Student: How can a nanobody grip a site that mixes an exposed strand edge, greasy side chains and scattered charges? The target is a putative bacterial endonuclease: MFTVYVLHCPSYNKIYIGFTSDLESRLKSHNIFASKGWTIKFRPWVLIYTEEYTSKAEAMKREKNFKGAKGRAEIWNMIKLRKDN

The starting nanobody is: QVQLVESGGGLVQAGGSLRLSCAASGRTSSLKTIGWFRQAQGKEREFVATILLISGDTYYTNSVKGRFTISRDDATNTVYLQMNSLKPEDTAIYYCAASRRFSLLLYQRARGYDYWGQGTQVTVSS

In silico complex, binder last:
């Protein structure tokens, strides 16, 4: 089982798109345990979206599509609508 | 398959409190959220609160914020809704709901939830 996920950093208004076979471990890495990488600069990260896949290949394909301009626009609209309620 | 069983409903006077419980069983490891909806007579089912299980983050509809608290007990797969300062407008059937996904667009929508309990009646008298 593979999860495509989206994180939002409210303090810096950044998003991060990834996929993983272990969402709990990956979230702890982003927010707590990792000592390098881009995401440590913008802690804390809030999980705002998940999609589940049985295929690694489909999860990777979805992640790539999500990182495109259309996918990122969908994510920002999601964040805007949450604030409006 | 996941089963959700609500308990804790009843009759209470305005200003009183109730605590609802939702016990989840079955394939619960696939769940991302457990939350509560309510349906007053003659109205559509509406979102009340939900908790994102992996992070503990909580979400509430505006009309219950500050009065209701959602929480979980991971050891028993039970989610609670503590309802304080109850008003007659809170009278409804309260449904536990669970989802295998989380989305800022769907967590307030009934269609965003895969599993539903049978409901428990909460009646708040004036």
């Amino acid at each position: 089982m593979f999860t495509v996920y989206v994180l939002h950093c409210p303090s810096y208004n950044k998003i991060y798109i990834g996929f993983t076979s272990d969402l709990e471990s990956r979230l702890k890495s982003h927010n707590i345990f990792a000592s390098k990488g881009w995401t440590i600069k913008f802690r804390p990260w809030v999980l705002i979206y998940t999609e589940e896949y049985t295929s690694k290949a489909e999860a990777m394909k979805r992640e790539k599509n999500f990182k495109g301009a259309k996918g990122r626009a969908e994510i920002w609209n999601m964040i805007k609508l949450r604030k409006d309620n | 398959q996941v089963q959700l069983v609500e308990s804790g409903g009843g009759l209470v006077q305005a200003g009183g409190s109730l605590r609802l419980s939702c016990a989840a069983s079955g394939r619960t490891s696939s769940l991302k959220t457990i939350g509560w909806f309510r349906q007053a007579q003659g109205k559509e089912r509406e979102f009340v609160a939900t908790i994102l299980l992996i992070s503990g983050d909580t979400y509430y509809t505006n009309s219950v914020k500050g009065r209701f608290t959602i929480s979980r007990d991971d050891a028993t797969n039970t989610v609670y809704l503590q309802m304080n300062s109850l008003k007659p407008e809170d009278t409804a059937i309260y449904y536990c709901a669970a989802s295998r996904r989380f989305s800022l667009l769907l967590y307030q929508r009934a269609r965003g939830y895969d599993y539903w309990g049978q409901g428990t009646q909460v009646t708040v008298s004036s």

Tutor: It has to match backbone hydrogen bonds, cover nonpolar surface and accommodate the charges. Every structure and binding outcome here comes from computation, not measurement. Numbering runs sequentially along each chain, without an antibody scheme. Replaced residues are always the binder's, and the partners they touch are the target's.

Student: The first step changes Asp57 to Gln in CDR2 and Ser103 to His in CDR3. Asp57 grazes the target's Val46, and Ser103 rests against Tyr49.

Tutor: Predicted affinity is higher, so this becomes the incumbent. Gln57 lies against Val46 and hydrogen-bonds to the Leu47 backbone, while His103 spans Tyr49 and Met78. The binder's Tyr107 also engages Arg82. Either replacement could be responsible.

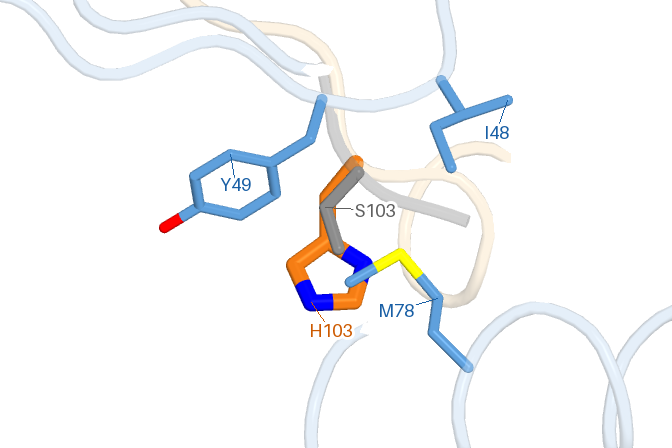
Ser103 to His near Ile48, Tyr49 and Met78, with the old side chain gray, the new orange and target residues blue. Here and below, any dashes link polar atoms that lie close in one sampled model; only those that persist from model to model count as bonds in the text.

Student: What about Lys32 to Asn in CDR1, with Arg101 to Thr in CDR3? Lys32 touches Leu23 and forms a salt bridge with Glu52; Arg101 brushes Thr50.

Tutor: The pair is predicted to weaken binding greatly. The salt bridge disappears, both new residues make only glancing contact, and the binder's Phe102 loses Leu47. The missing charge pair is a plausible cause, though not isolated.

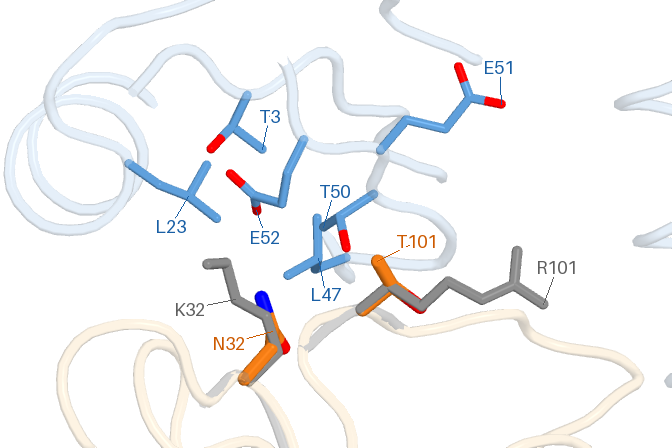
Lys32 to Asn and Arg101 to Thr, with Leu23, Thr50 and Glu52.

Student: And His103 to Asn, where the ring meets Tyr49 and Met78?

Tutor: A large predicted loss. Asn keeps Tyr49 but not Met78, and the binder's Leu105 slips off Arg82. The ring probably bridges strand and helix better than a small amide.

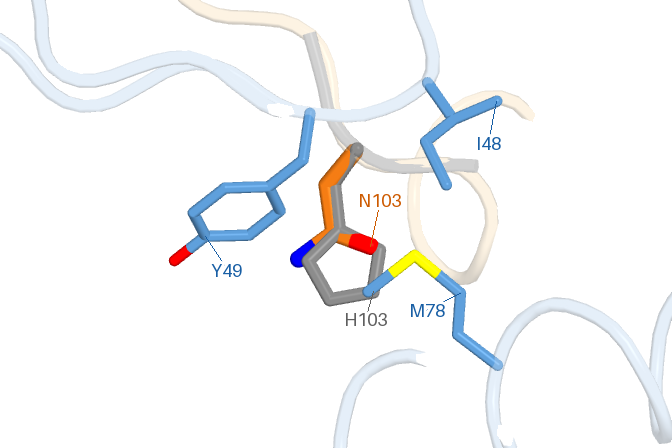
His103 to Asn, with Ile48, Tyr49 and Met78.

Student: Tyr107 in CDR3 lies against Arg82 and hydrogen-bonds to it. What follows from Tyr107 to Gln?

Tutor: Predicted affinity is much lower. Gln finds no lasting partner, and the binder's Lys32 leaves Leu23. Hydrogen-bonding ability alone apparently cannot substitute for the ring.

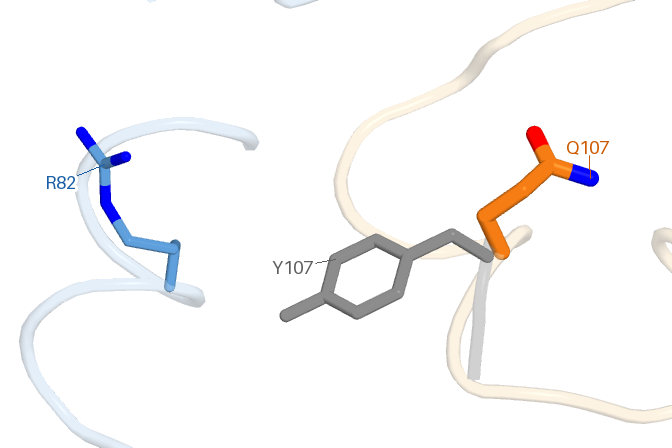
Tyr107 to Gln, with Arg82.

Student: Next is Phe102 to Tyr. This CDR3 residue covers Leu47 and Ile48, and its backbone hydrogen-bonds with Thr50.

Tutor: That is predicted to destabilize the complex considerably. All those contacts persist, so they don't explain it. Perhaps the added hydroxyl is poorly accommodated.

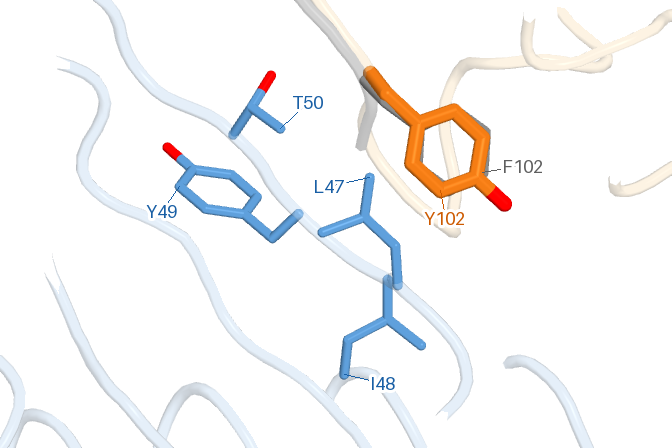
Phe102 to Tyr, with Leu47, Ile48 and Thr50.

Student: Back at the Arg82 contact, how does Tyr107 to Leu fare?

Tutor: It is a far poorer predicted binder. Leu only skims Arg82, and the binder's Lys32 again loses Leu23. Taken with Gln, this suggests that arginine suits tyrosine's combination of flat face and hydroxyl.

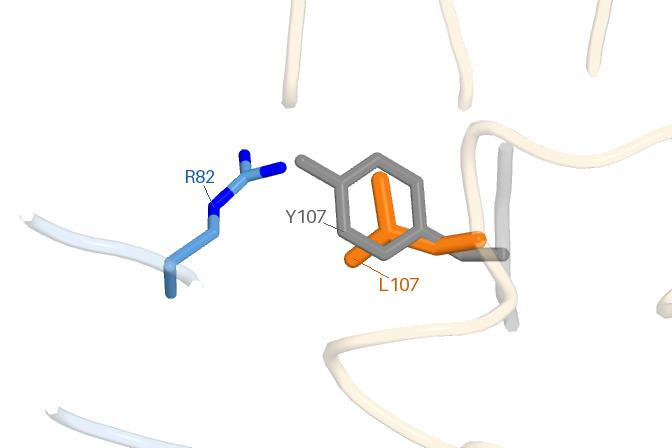
Tyr107 to Leu, with Arg82.

Student: Leu105 in CDR3 sits against Met78, Leu81 and Arg82. What does Leu105 to Arg do?

Tutor: It is predicted to weaken binding. Arg retains Met78 and Leu81, but both it and the binder's Tyr107 lose Arg82, possibly through repulsion between the positive charges.

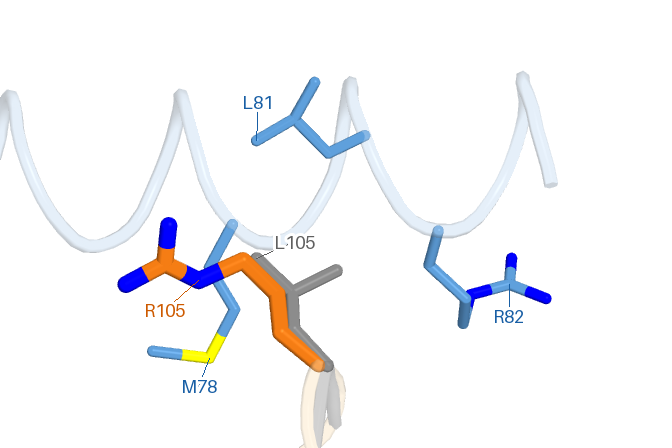
Leu105 to Arg, with Met78, Leu81 and Arg82.

Student: And Leu105 to Ser, at that same patch?

Tutor: Predicted affinity is lower here too. Ser manages only a faint contact with Met78, presumably being too short and polar to cover the helix surface.

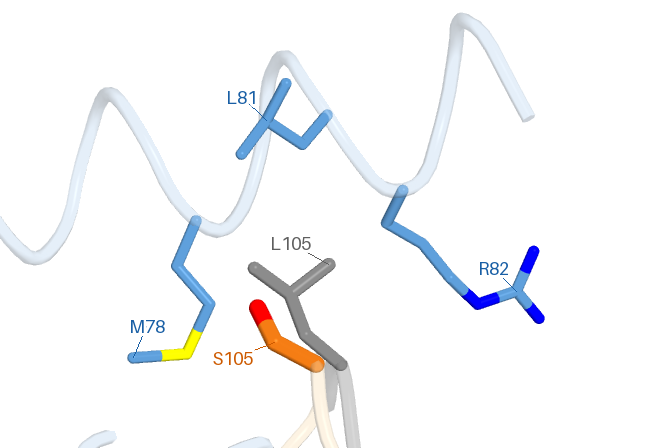
Leu105 to Ser, with Met78, Leu81 and Arg82.

Student: Now Lys32 to Tyr, Leu104 to Arg and Tyr107 to Asn together. Lys32 pairs with Glu52, and Tyr107 with Arg82. Leu104 in CDR3 bonds backbone to backbone with Ile48 and nestles among Ile48, Met78, Ile79 and Arg82.

Tutor: The predicted loss is large, and no reliable binding arrangement emerges. Removing a salt bridge and a ring while putting charge into a greasy spot offers several possible causes, which can't be separated.

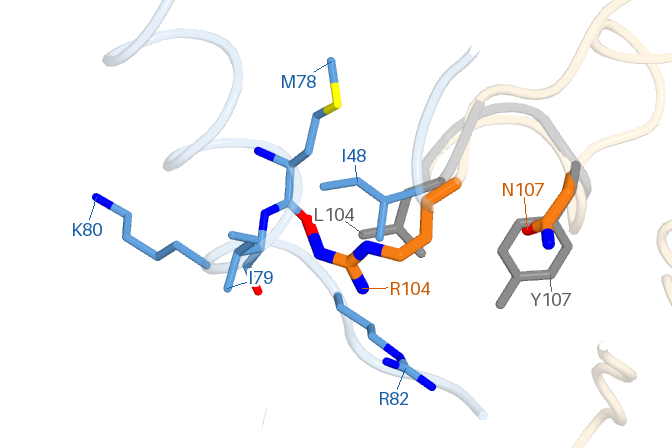
Leu104 to Arg and Tyr107 to Asn, with Ile48, Met78, Ile79 and Arg82.

Student: What of Phe102 to Trp, over Leu47 and Ile48 and beside Thr50?

Tutor: Binding is predicted to weaken sharply. Yet Trp keeps the contacts and adds a hydrogen bond to the Leu47 backbone, and the binder's Lys32 reaches Thr50. The contacts give no explanation; since Tyr also loses, the site may disfavor larger, partly polar rings.

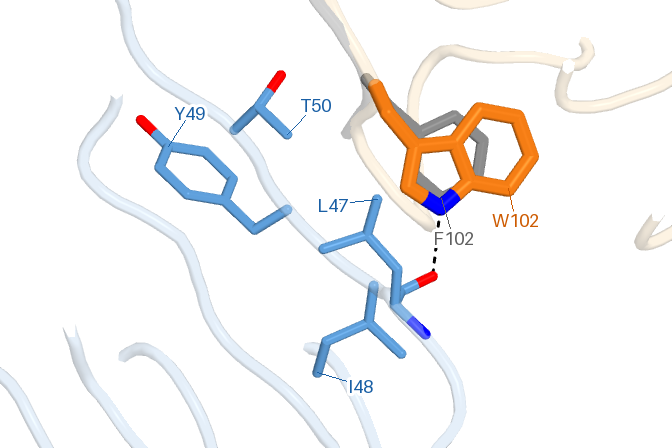
Phe102 to Trp, with Leu47, Ile48 and Thr50.

Student: Then Leu105 to Tyr, facing Met78, Leu81 and Arg82?

Tutor: This is predicted to destabilize the complex severely, and the nanobody's placement becomes uncertain. The ring may be too bulky there.

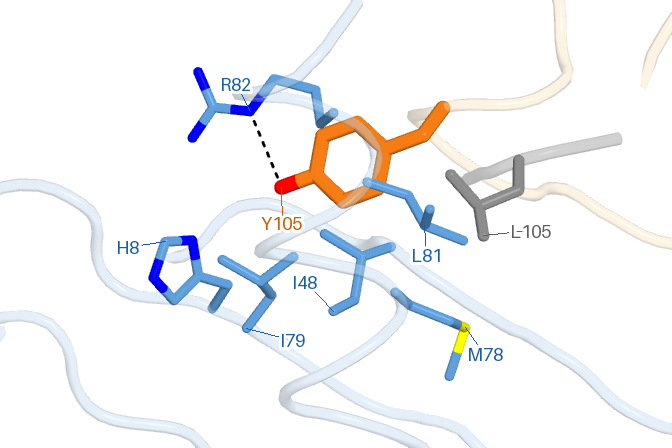
Leu105 to Tyr, with Met78, Leu81 and Arg82.

Student: This step combines Leu52 to Val in CDR2, Arg100 to Thr in CDR3 and Leu104 to Asn. Leu52 touches Leu47, Arg100 grazes Glu52, and Leu104 fills the space between Ile48 and the Met78 helix.

Tutor: The result is a poorer predicted binder. Val52 hardly reaches Leu47, and Thr100 still just grazes Glu52. Asn104 holds Ile48, backbone bond included, but loses Met78, Ile79 and Arg82. Reduced nonpolar contact is a likely cause, though no single replacement can be blamed.

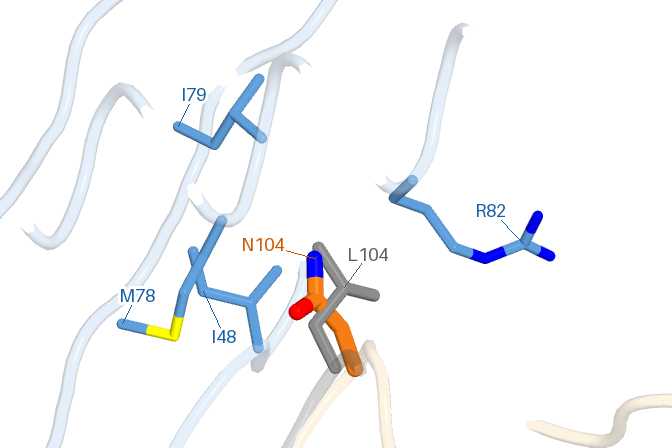
Leu104 to Asn, with Ile48, Met78, Ile79 and Arg82.

Student: Ile54 in CDR2 leans on Leu23 and Glu24, in another helix. What happens with Ile54 to Val?

Tutor: It is predicted to strengthen binding and becomes the incumbent. Val keeps both partners and reaches Leu27 as well. A smaller side chain may let the loop settle closer.

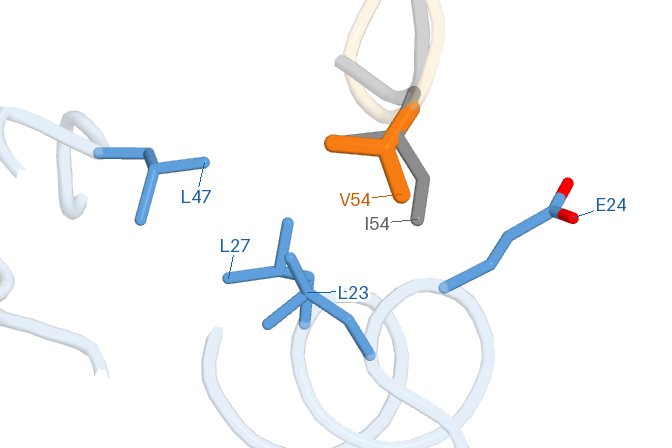
Ile54 to Val, with Leu23, Glu24 and Leu27.

Student: Next come Val54 to Ala, Ser99 to Ala and Gln108 to Pro. Val54 touches Leu23, Glu24 and Leu27; the others, in CDR3, have no steady partner.

Tutor: A predicted gain, and all three carry forward. Ala54 keeps Leu23 and Glu24 but gives up Leu27, while Ala99 and Pro108 stay clear of the target. The contacts don't account for the gain; a change in loop shape might.

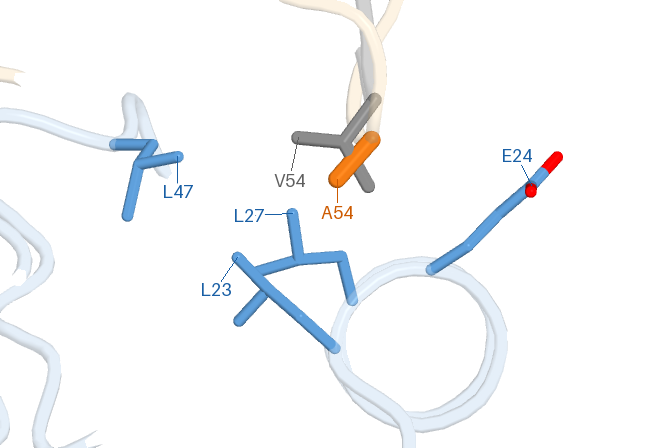
Val54 to Ala, with Leu23, Glu24 and Leu27.

Student: On this incumbent, Leu105 still meets Met78, Leu81 and Arg82. What about Leu105 to Thr?

Tutor: Predicted affinity is lower. Thr keeps Met78 and Leu81 but misses Arg82. Leucine's size and nonpolar character seem the better match.

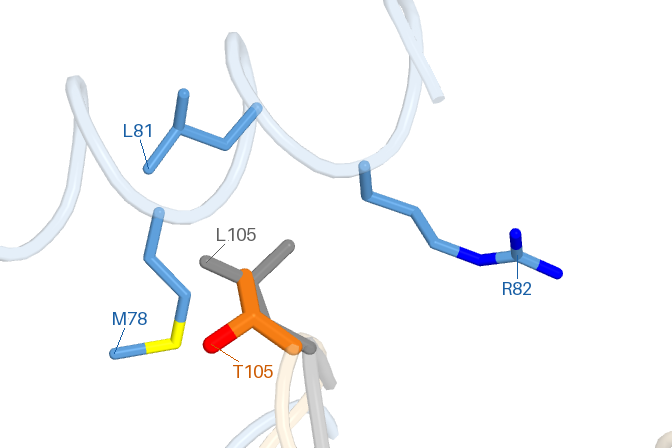
Leu105 to Thr, with Met78, Leu81 and Arg82.

Student: Consider Lys32 to Tyr, Gln57 to Tyr and Leu105 to Phe. Lys32 holds Leu23 and Glu52, Gln57 touches Val46 and Leu47 and bonds to the latter's backbone, and Leu105 covers the Met78 patch.

Tutor: Together they give a far poorer predicted binder, with no dependable docking position. Lost polar bonds or crowding by the rings could each contribute.

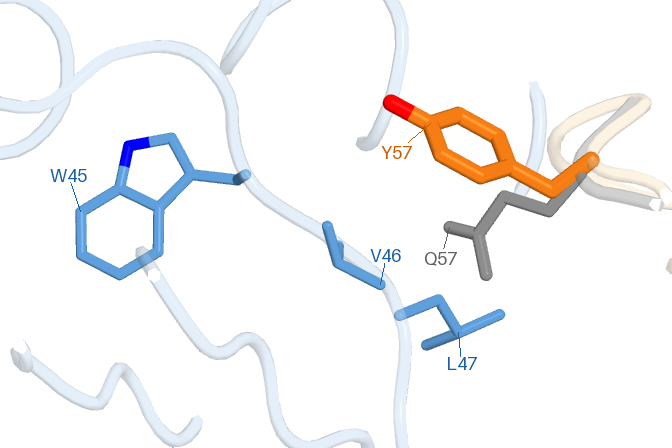
Gln57 to Tyr, with the variant laid onto the earlier design's pose beside Trp45, Val46 and Leu47.

Student: Pro108 has no lasting contact with the target. What does Pro108 to Tyr bring?

Tutor: It is predicted to stabilize the complex, making this the incumbent. Tyr108 lies against Lys83. An aromatic face suits lysine's long chain and positive charge, and probably extends the interface.

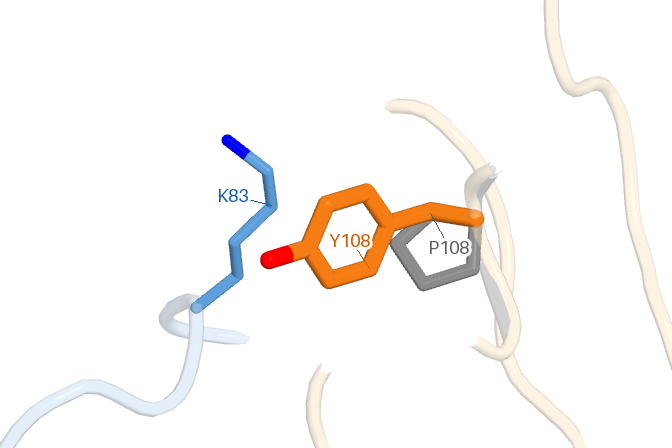
Pro108 to Tyr, with Lys83.

Student: And Leu104 to Glu with Leu105 to Met? Leu104 now touches Ile48, Met78 and Arg82 and retains its backbone bond; Leu105 touches Met78 and Leu81.

Tutor: Predicted affinity is far lower. Both keep those contacts, and Glu104 even adds a salt bridge with Arg82. That may not repay the cost of stripping water from a carboxylate among nonpolar groups, although Met105 could also contribute.

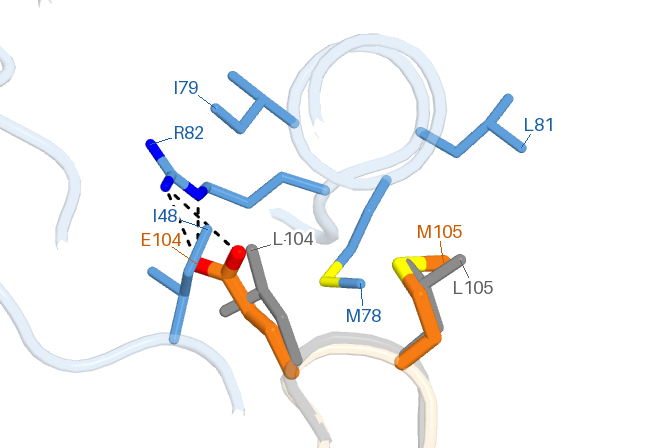
Leu104 to Glu and Leu105 to Met, with Ile48, Met78, Leu81 and Arg82.

Student: What about Tyr59 to Arg in CDR2, Arg100 to Lys and Tyr107 to Gly? Tyr59 rests on Asn85, Arg100 brushes Glu52, and Tyr107 now only skims Lys83.

Tutor: A large predicted loss, leaving the binding geometry unresolved. Removing the rings may cost surface contact and loosen CDR3, but the individual effects are unknown.

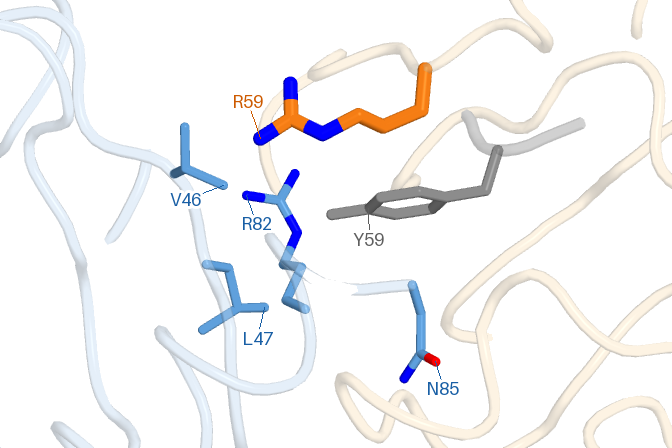
Tyr59 to Arg, with Val46, Leu47, Arg82 and Asn85.

Student: Which design is best overall?

Tutor: The incumbent with Tyr108, a far better predicted binder than the start, with a confidently modelled interface. It carries Ile54 to Ala, Asp57 to Gln, Ser99 to Ala, Ser103 to His and Gln108 to Tyr: QVQLVESGGGLVQAGGSLRLSCAASGRTSSLKTIGWFRQAQGKEREFVATILLASGQTYYTNSVKGRFTISRDDATNTVYLQMNSLKPEDTAIYYCAAARRFHLLLYYRARGYDYWGQGTQVTVSS

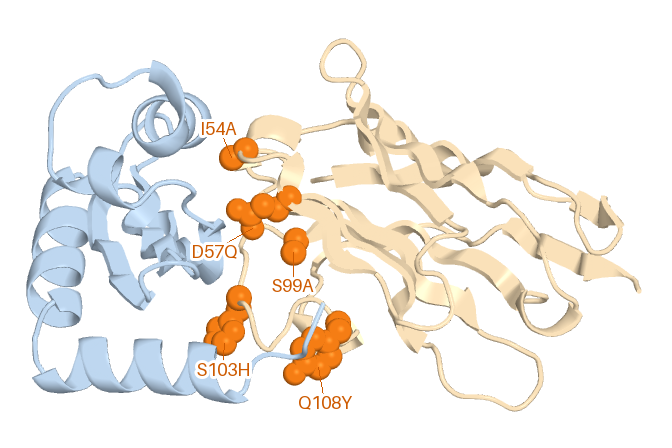
The final complex, target pale blue and binder pale orange, with side chains that differ from the start as orange spheres.

Student: So what does this target want from a binder?

Tutor: The predictions favor a CDR3 whose backbone pairs with the target's strand at Ile48 and Thr50. On that loop they favor Phe102 over the target's Leu47 and Ile48, His103 across Tyr49 and Met78, and leucines at 104 and 105 against the Met78 helix. Tyr108 suits the target's Lys83, and Tyr107 is preferred in the designs where it meets Arg82.

Around that core, they favor a small residue at binder position 54. They also support keeping the binder's Lys32 paired with the target's Glu52, and Gln57 bonded to the Leu47 backbone, though neither is tested alone.

They disfavor larger rings at binder position 102, and small polar, charged or aromatic residues at 105. Polar or charged residues at 104 also lose, always alongside other replacements. An extra hydrogen bond or salt bridge is no guarantee of a predicted gain when it comes with a change to that largely nonpolar core.